The binder covered a patch on a thiol reductase thioredoxin from Micromonosporaceae where an exposed strand ran beside the end of a helix and its adjoining loops. This surface offered valine, methionine and tryptophan side chains, backbone groups available for hydrogen bonding, and some charge at the rim.

Target sequence: MADRLRMEASAGRGPMSYVVPVTDATYRARVVESPTPVLLVFLPSGGEVRRAFAPVLAEVAQRLGDGLLVATVDVATNPVTTRAWGVTQTPTSVLFDQGVMQRVLLGVRPADRLVEEIEQAVGPSIATP

Starting minibinder, 63 residues: MSPAERVERALQPMKPKDAALTRRNFLKAEELLRSGWYSRDFFSSFVDGIGSLGEEAAREAAA

Structure prediction before any mutation:
């Protein structure tokens, strides 16, 4: 809660990124052990797909605040996590609650659509931080 | 071997907590597949991924 208020007060959006990178080494801590739902987004290292989706993910993270962790996995450098979830195309977004998948969403999507799907699947978990 | 049989085999060498979580995710994947929200290709790849986790767990248990 305090972190969410602090982030909202920092409207300039400095180095305090709303979107967190996840690696094979940090996957368990960030996803399995997360106190909140997690939107885990599998992305290529760079290019048009990443550039198109990054601002959308930042908006989703901003709108849902402390109730959701938005995280990314670079599929080129994190093969264990990528293979474990059967990801064969990017972008692929997996919504987790307590380490269990709730939704798998394919492709770049508008922020409004992502927020709708997230709230539909895990709304109670988000509403009660 | 069916997807469920492959998964159960992969779970055997896993620690109980990991096996339970993996089983819950497999059951959810089946639910999403039946509802049309999860493709057959993703489901197949996910089951293959569980198989790989089981093989890794088996190597660790033998060590």
């Amino acid at each position: 809660m305090a972190d969410r208020l602090r982030m909202e007060a920092s409207a300039g959006r400095g180095p305090m990124s709303y979107v967190v990178p996840v690696t094979d080494a940090t996957y368990r801590a960030r996803v399995v052990e997360s106190p909140t739902p997690v939107l885990l987004v599998f992305l290529p290292s760079g290019g048009e797909v990443r550039r198109a989706f990054a601002p959308v993910l930042a908006e989703v993270a901003q709108r849902l605040g402390d109730g959701l962790l938005v995280a990314t996995v670079d599929v080129a450098t994190n093969p264990v996590t990528t293979r474990a979830w059967g990801v064969t195309q990017t972008p692929t977004s997996v919504l987790f609650d307590q380490g269990v998948m709730q939704r798998v969403l394919l492709g770049v999507r508008p922020a409004d659509r992502l927020v709708e799907e997230i709230e539909q699947a895990v709304g109670p978990s988000i509403a009660t931080p | 071997m069916s997807p469920a049989e492959r998964v159960e085999r992969a779970l055997q060498p896993m620690k109980p907590k990991d096996a339970a979580l993996t089983r819950r995710n497999f059951l959810k994947a089946e639910e999403l597949l039946r509802s049309g929200w999860y493709s057959r290709d993703f489901f197949s790849s996910f089951v293959d991924g569980i198989g790989s986790l089981g093989e890794e767990a088996a190597r660790e248990a033998a060590a």

All structures and outcomes here were computed, so every effect on binding is a prediction that no experiment has checked.

At the start, the binder's second helix lay along the target's G99, V100 and M101. From that helix, N25 hydrogen bonded to the target backbone, flanked by L21, R24, K28, A29 and L32. The binder's Y38, in the following loop, touched target V104, while F42, S45 and F46 on its third helix covered the area around target W85 and G86. Each step was compared with the reference, meaning the best design up to that point, and edits were carried forward only when they scored above it.

Step 1, A29G, scored about level with the starting design, which remained the reference. On the binder's second helix, A29 had rested its methyl group against target M101, and glycine only grazed that residue. Glycine also tends to make a helix less stable, but neither this nor the thinner contact appeared to matter much here.

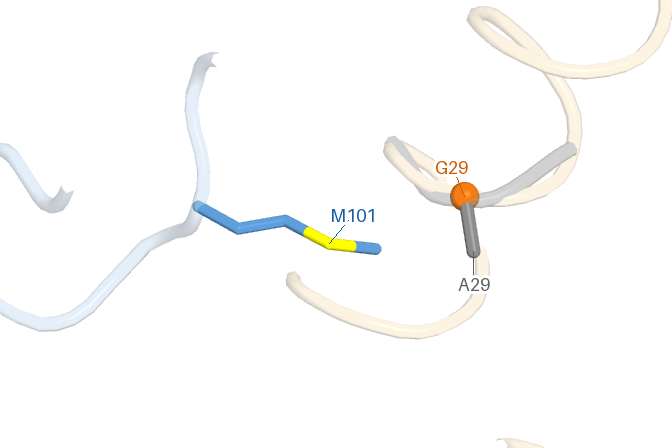
A29G is shown beside target M101, with the old side chain in gray, the new one in orange and the target in blue. Here and below, any dashes link polar atoms that lie close in one sampled model; the discussion ignores those that don't recur across predictions.

Step 2 combined K28I+F42H and scored far below the reference. The binder's K28 had lain against target V100 and M101, while F42, on the third helix, had touched target G86, V87, Q89, T92 and L106. The variant could not be placed reliably on the target. A smaller, more polar ring at 42 may have suited that surface poorly, or branched isoleucine may have failed to follow the path of the flexible lysine, but the two effects could not be separated.

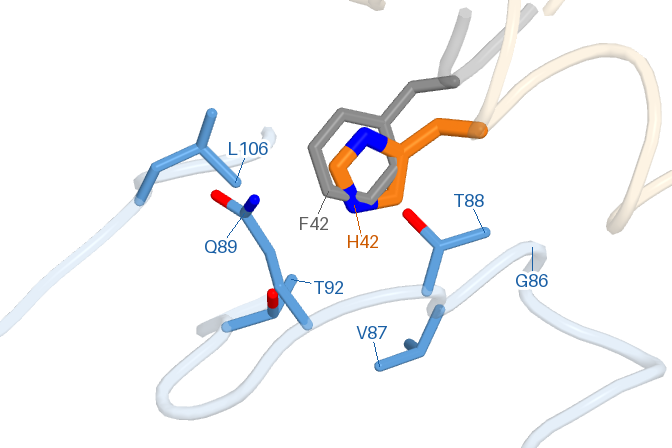
F42H is shown with target G86, V87, T88, Q89, T92 and L106.

In step 3, F46Y+S52Y scored above the reference and replaced it. Both edits were on the binder's third helix. Y46 kept the contacts that phenylalanine had made with target W85 and M101. S52 had lacked a steady partner, whereas Y52 reached V80 and R83 on a target helix, and the binder's L53 now settled against target A84. A tyrosine ring can cover both a valine and the aliphatic stem of an arginine, so the wider interface was a plausible source of the gain, although this step alone could not apportion the credit.

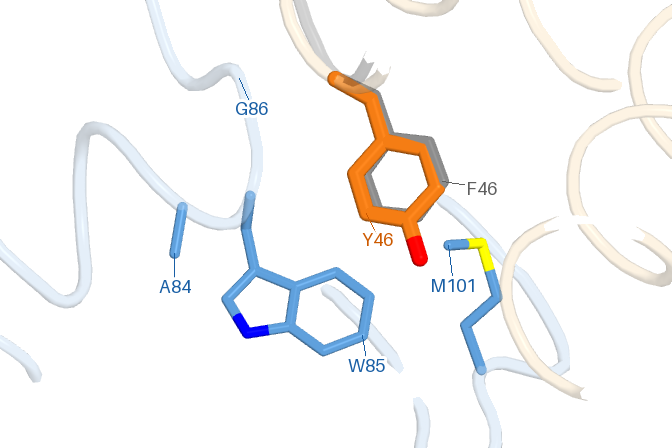
F46Y is shown with target A84, W85, G86 and M101.

L21Y, in step 4, scored below the reference and was set aside. The leucine on the binder's second helix had fitted against target V32 and G99. Tyrosine retained both, touched target W85 and formed a hydrogen bond to the backbone of G99. These added contacts did not explain the decline, though the larger, stiffer ring may have been harder to accommodate.

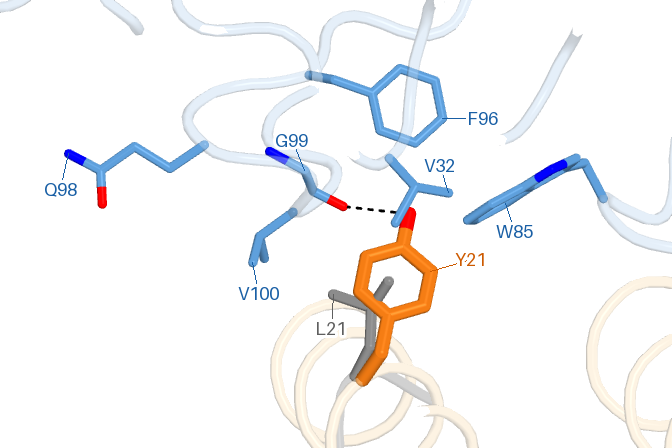
L21Y is shown among target V32, W85, F96, Q98, G99 and V100.

With D18A in step 5, the design scored roughly even with the reference, so aspartate stayed. D18, on the binder's second helix, had formed a salt bridge with target R28, and alanine made no lasting contact. The bridge therefore seemed to add little to predicted binding, as is common for charge pairs at an interface edge, where water competes for both partners.

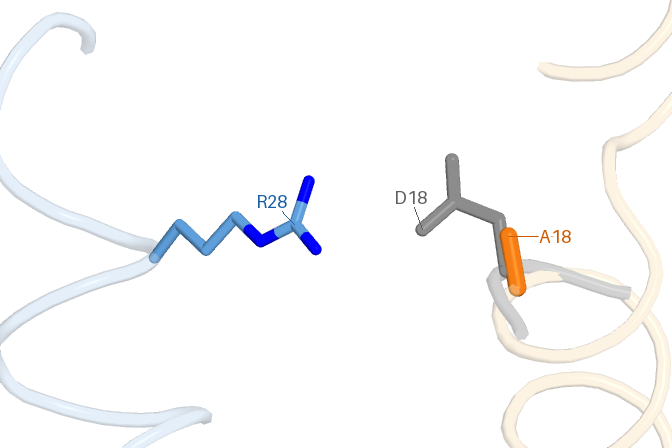
D18A is shown opposite target R28.

Step 6 introduced N25M, which scored far below the reference. The binder's N25 had nestled against target W85 and V100 while hydrogen bonding to the backbone of G99 and M101. With methionine, no dependable bound arrangement emerged. An asparagine amide can both donate and accept hydrogen bonds, which suits an exposed stretch of backbone, and methionine probably left those target groups without a partner.

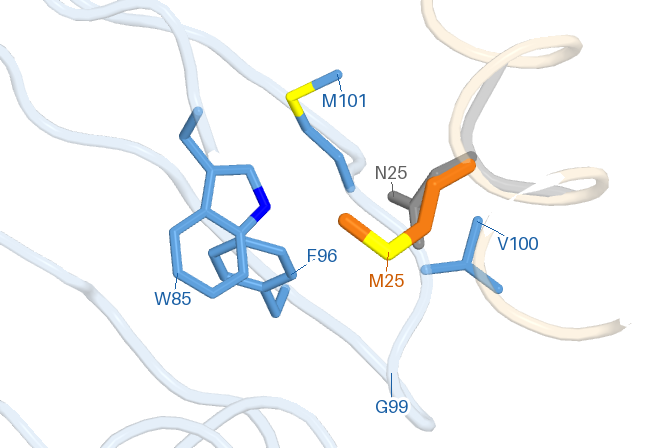
N25M is shown with target W85, F96, G99, V100 and M101.

E56K followed in step 7 and scored above the reference, joining F46Y+S52Y in the design carried forward. Glutamate at this position on the binder's third helix had made no consistent contact. Lysine lay against target V80, which the binder's Y52 also touched. Its long methylene chain can cover a hydrophobic side chain while the charged tip stays in water, which may account for the gain. The charge reversal might also have helped, but no new salt bridge appeared.

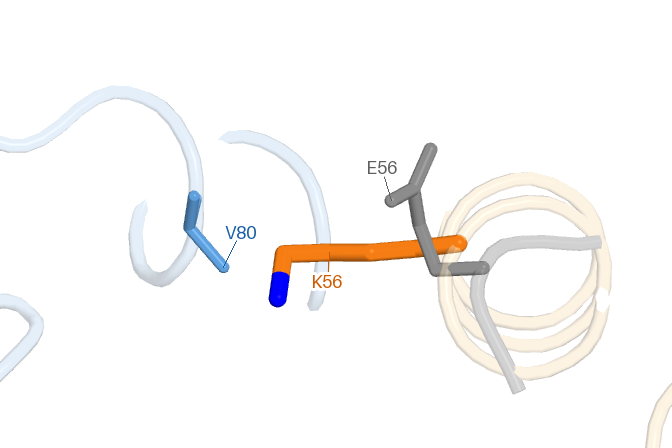
E56K is shown next to target V80.

The edit in step 8 was N25W, and it scored far below the reference. The binder lost any well-defined placement, leaving nothing to compare with asparagine's bonds to the backbone of target G99 and M101. Tryptophan has a hydrogen bond donor, but that donor sits on a large, rigid ring that was unlikely to reproduce the fit of a small amide beside target W85.

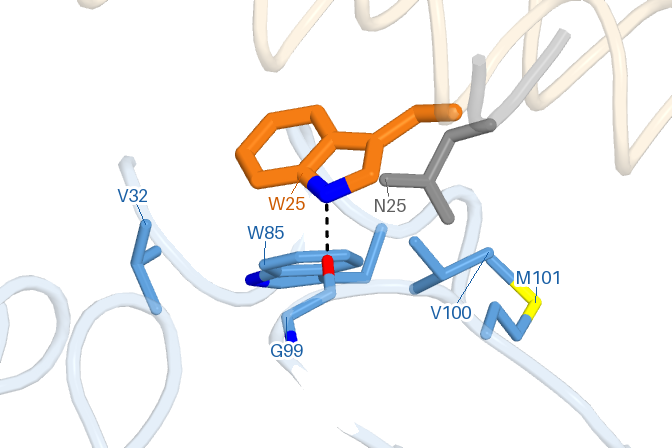
N25W is shown with target V32, W85, G99, V100 and M101.

In step 9, Y52S restored the starting residue and scored below the reference. Serine still touched target R83 and even hydrogen bonded to it, but it did not reach target V80, and the binder's K56 lost its contact with V80 too. Because Y46 stayed in place, this comparison showed that Y52 had value of its own. The ring probably served both to cover the valine and to hold this part of the helix where K56 could reach it.

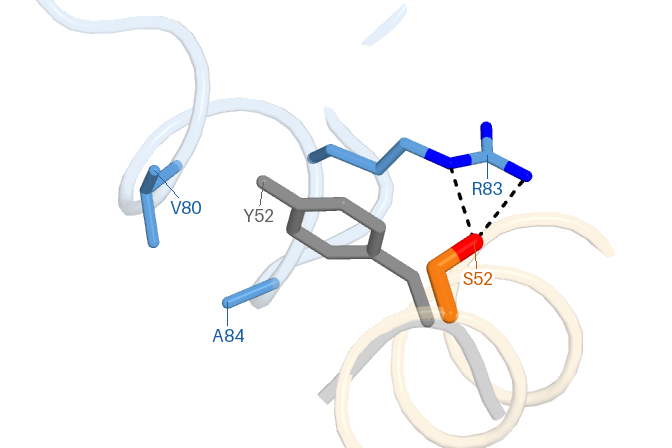
Y52S is shown with target V80, R83 and A84.

Step 10, K56S, produced a design that scored below the reference, and lysine was retained. The short serine on the binder's third helix gave up the contact with target V80 and found no other. As both glutamate and serine trailed lysine, the benefit of E56K seemed to involve something lysine supplied, such as reach or positive charge, beyond the removal of an acid.

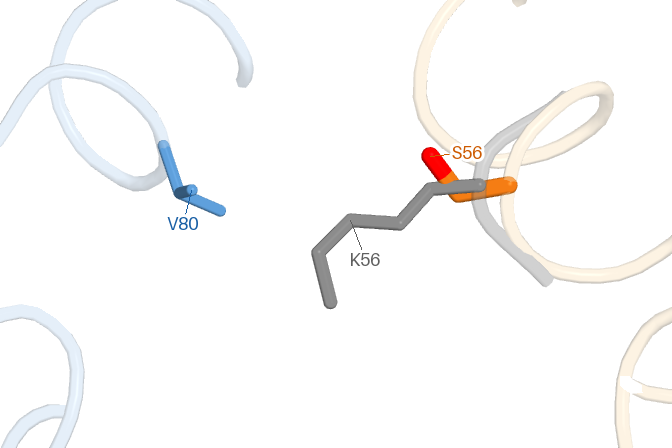
K56S is shown beside target V80.

N25Y was tried in step 11 and scored far below the reference. Where the binder's asparagine had bonded to the target backbone at G99 and M101, tyrosine yielded no trustworthy model of the complex. Methionine, tryptophan and tyrosine were all larger than asparagine and all lacked its amide, so crowding, lost hydrogen bonds or both could explain their shared result.

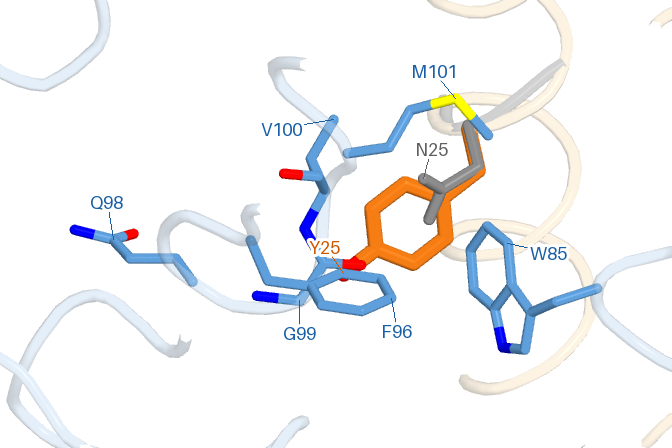
N25Y is overlaid on the reference's pose, with target W85, F96, Q98, G99, V100 and M101.

Step 12 paired R24W+K28F, and the variant scored far below the reference. On the binder's second helix, R24 had leaned on target V100, and K28 on target V100, M101 and Q102. With the aromatic pair, the binder's position became uncertain. Flexible stems with water-exposed charges may have suited this strand better than rigid rings. Both variants that replaced K28 fared badly, but each carried another edit, so the lysine could not be singled out.

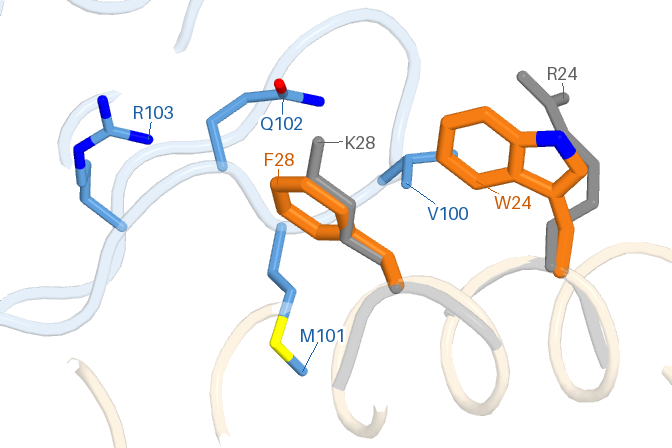
R24W+K28F is overlaid on the reference's pose, with target V100, M101, Q102 and R103.

With Y38I in step 13, the design scored above the reference and took its place. This binder loop residue touched target V104 both before and after the edit, and the binder's F42 lost its contact with target L106. The contacts thus offered no clear reason for the improvement. One possibility was that compact, nonpolar isoleucine fitted the valine more comfortably than tyrosine had.

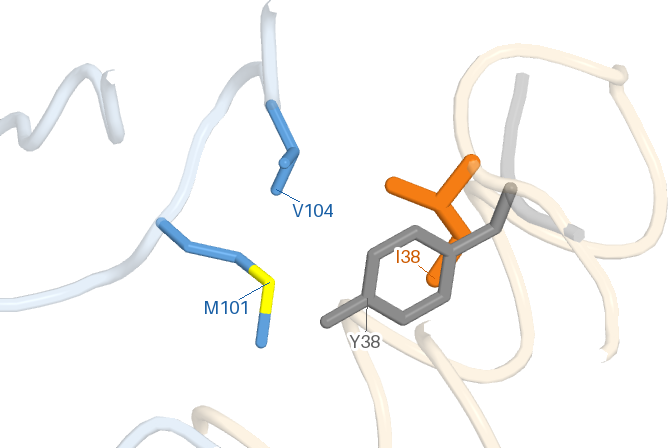
Y38I is shown with target M101 and V104.

Y52D, the edit in step 14, scored below the reference. Aspartate stayed against target R83 and formed a salt bridge with it, and the binder's S45 gained a hydrogen bond to the backbone of target G86. However, neither D52 nor K56 of the binder touched target V80, and its R24 came away from target V100. As with serine, a polar link to the arginine apparently did not make up for uncovering the valine.

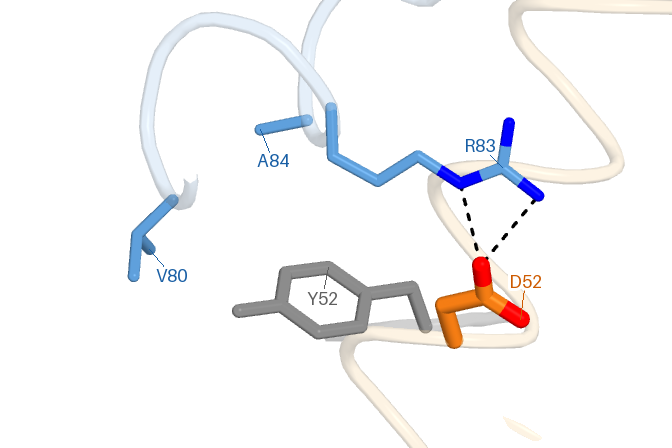
Y52D is shown with target V80, R83 and A84.

In step 15, I50W scored far below the reference. I50, on the binder's third helix, had only brushed target A84. Tryptophan pressed against that alanine and hydrogen bonded to its backbone, and the binder's F42 gained a contact with target W85. Meanwhile the binder's Y52 and K56 both parted from target V80. Replacing isoleucine may have changed how the helix was seated, trading useful contacts for less useful ones.

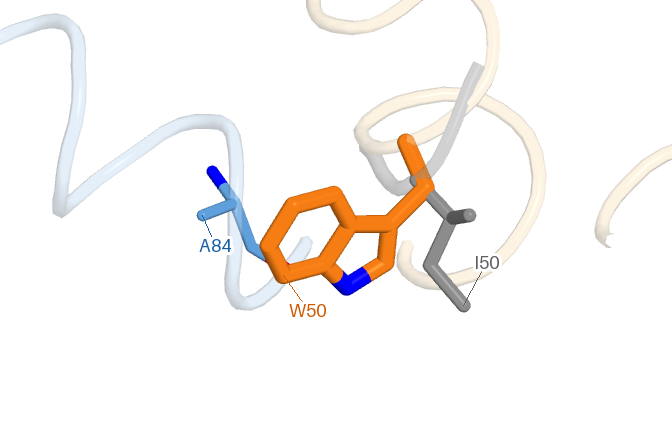
I50W is shown next to target A84.

Step 16 joined I50M+Y52N and scored far below the reference, which stayed unchanged. Neither new binder residue held a stable contact, so the faint touch of I50 on target A84 and the packing of Y52 on target V80 and R83 were gone. The binder's K56 again lost V80. This agreed with the earlier losses at both positions, though the share due to each edit was unresolved.

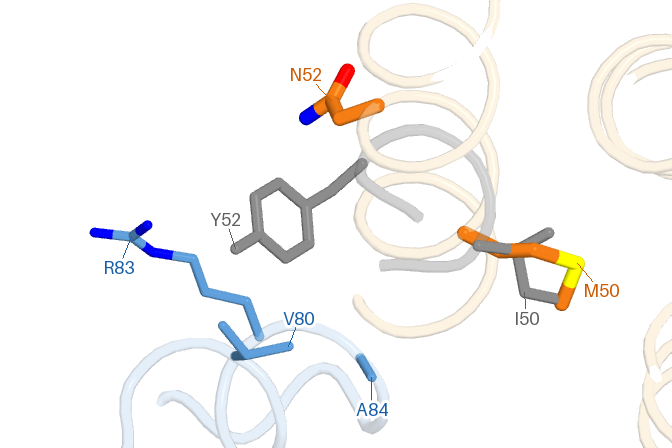
I50M+Y52N is shown with target V80, R83 and A84.

The best design overall was the reference set in step 13, carrying Y38I+F46Y+S52Y+E56K. It scored far above the start, and its interface was predicted with confidence.

Final sequence: MSPAERVERALQPMKPKDAALTRRNFLKAEELLRSGWISRDFFSSYVDGIGYLGEKAAREAAA

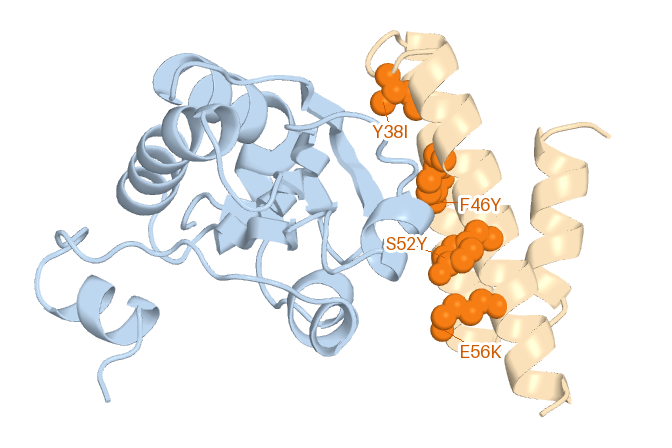
The whole final complex is shown with the target in pale blue, the binder in pale orange and the side chains of Y38I+F46Y+S52Y+E56K as orange spheres.

The predictions favored a binder that met the target's exposed backbone with a small amide and covered the nonpolar side chains nearby. Binder position 25 called for asparagine, bonded to target G99 and M101. Around it, leucine was preferred to tyrosine at 21, and the flexible R24 and K28 lay along the target strand. An aromatic ring at binder position 46 covered target W85 and M101, although tyrosine's advantage over phenylalanine was never isolated. Target V104 was better served by isoleucine than by tyrosine at binder position 38, and in the final model it also touched the binder's F42. On the target helix, the favored arrangement was the binder's Y52 ring and long K56 side chain over V80, with its L53 against A84.

The binder's D18 salt bridge and A29 methyl group appeared dispensable. The predictions argued against bulky replacements for N25, short polar residues at 52 or 56, tryptophan at 50, and the pairs K28I+F42H, R24W+K28F and I50M+Y52N. New hydrogen bonds and salt bridges did not improve predicted binding in any variant that gave up the packing on target V80.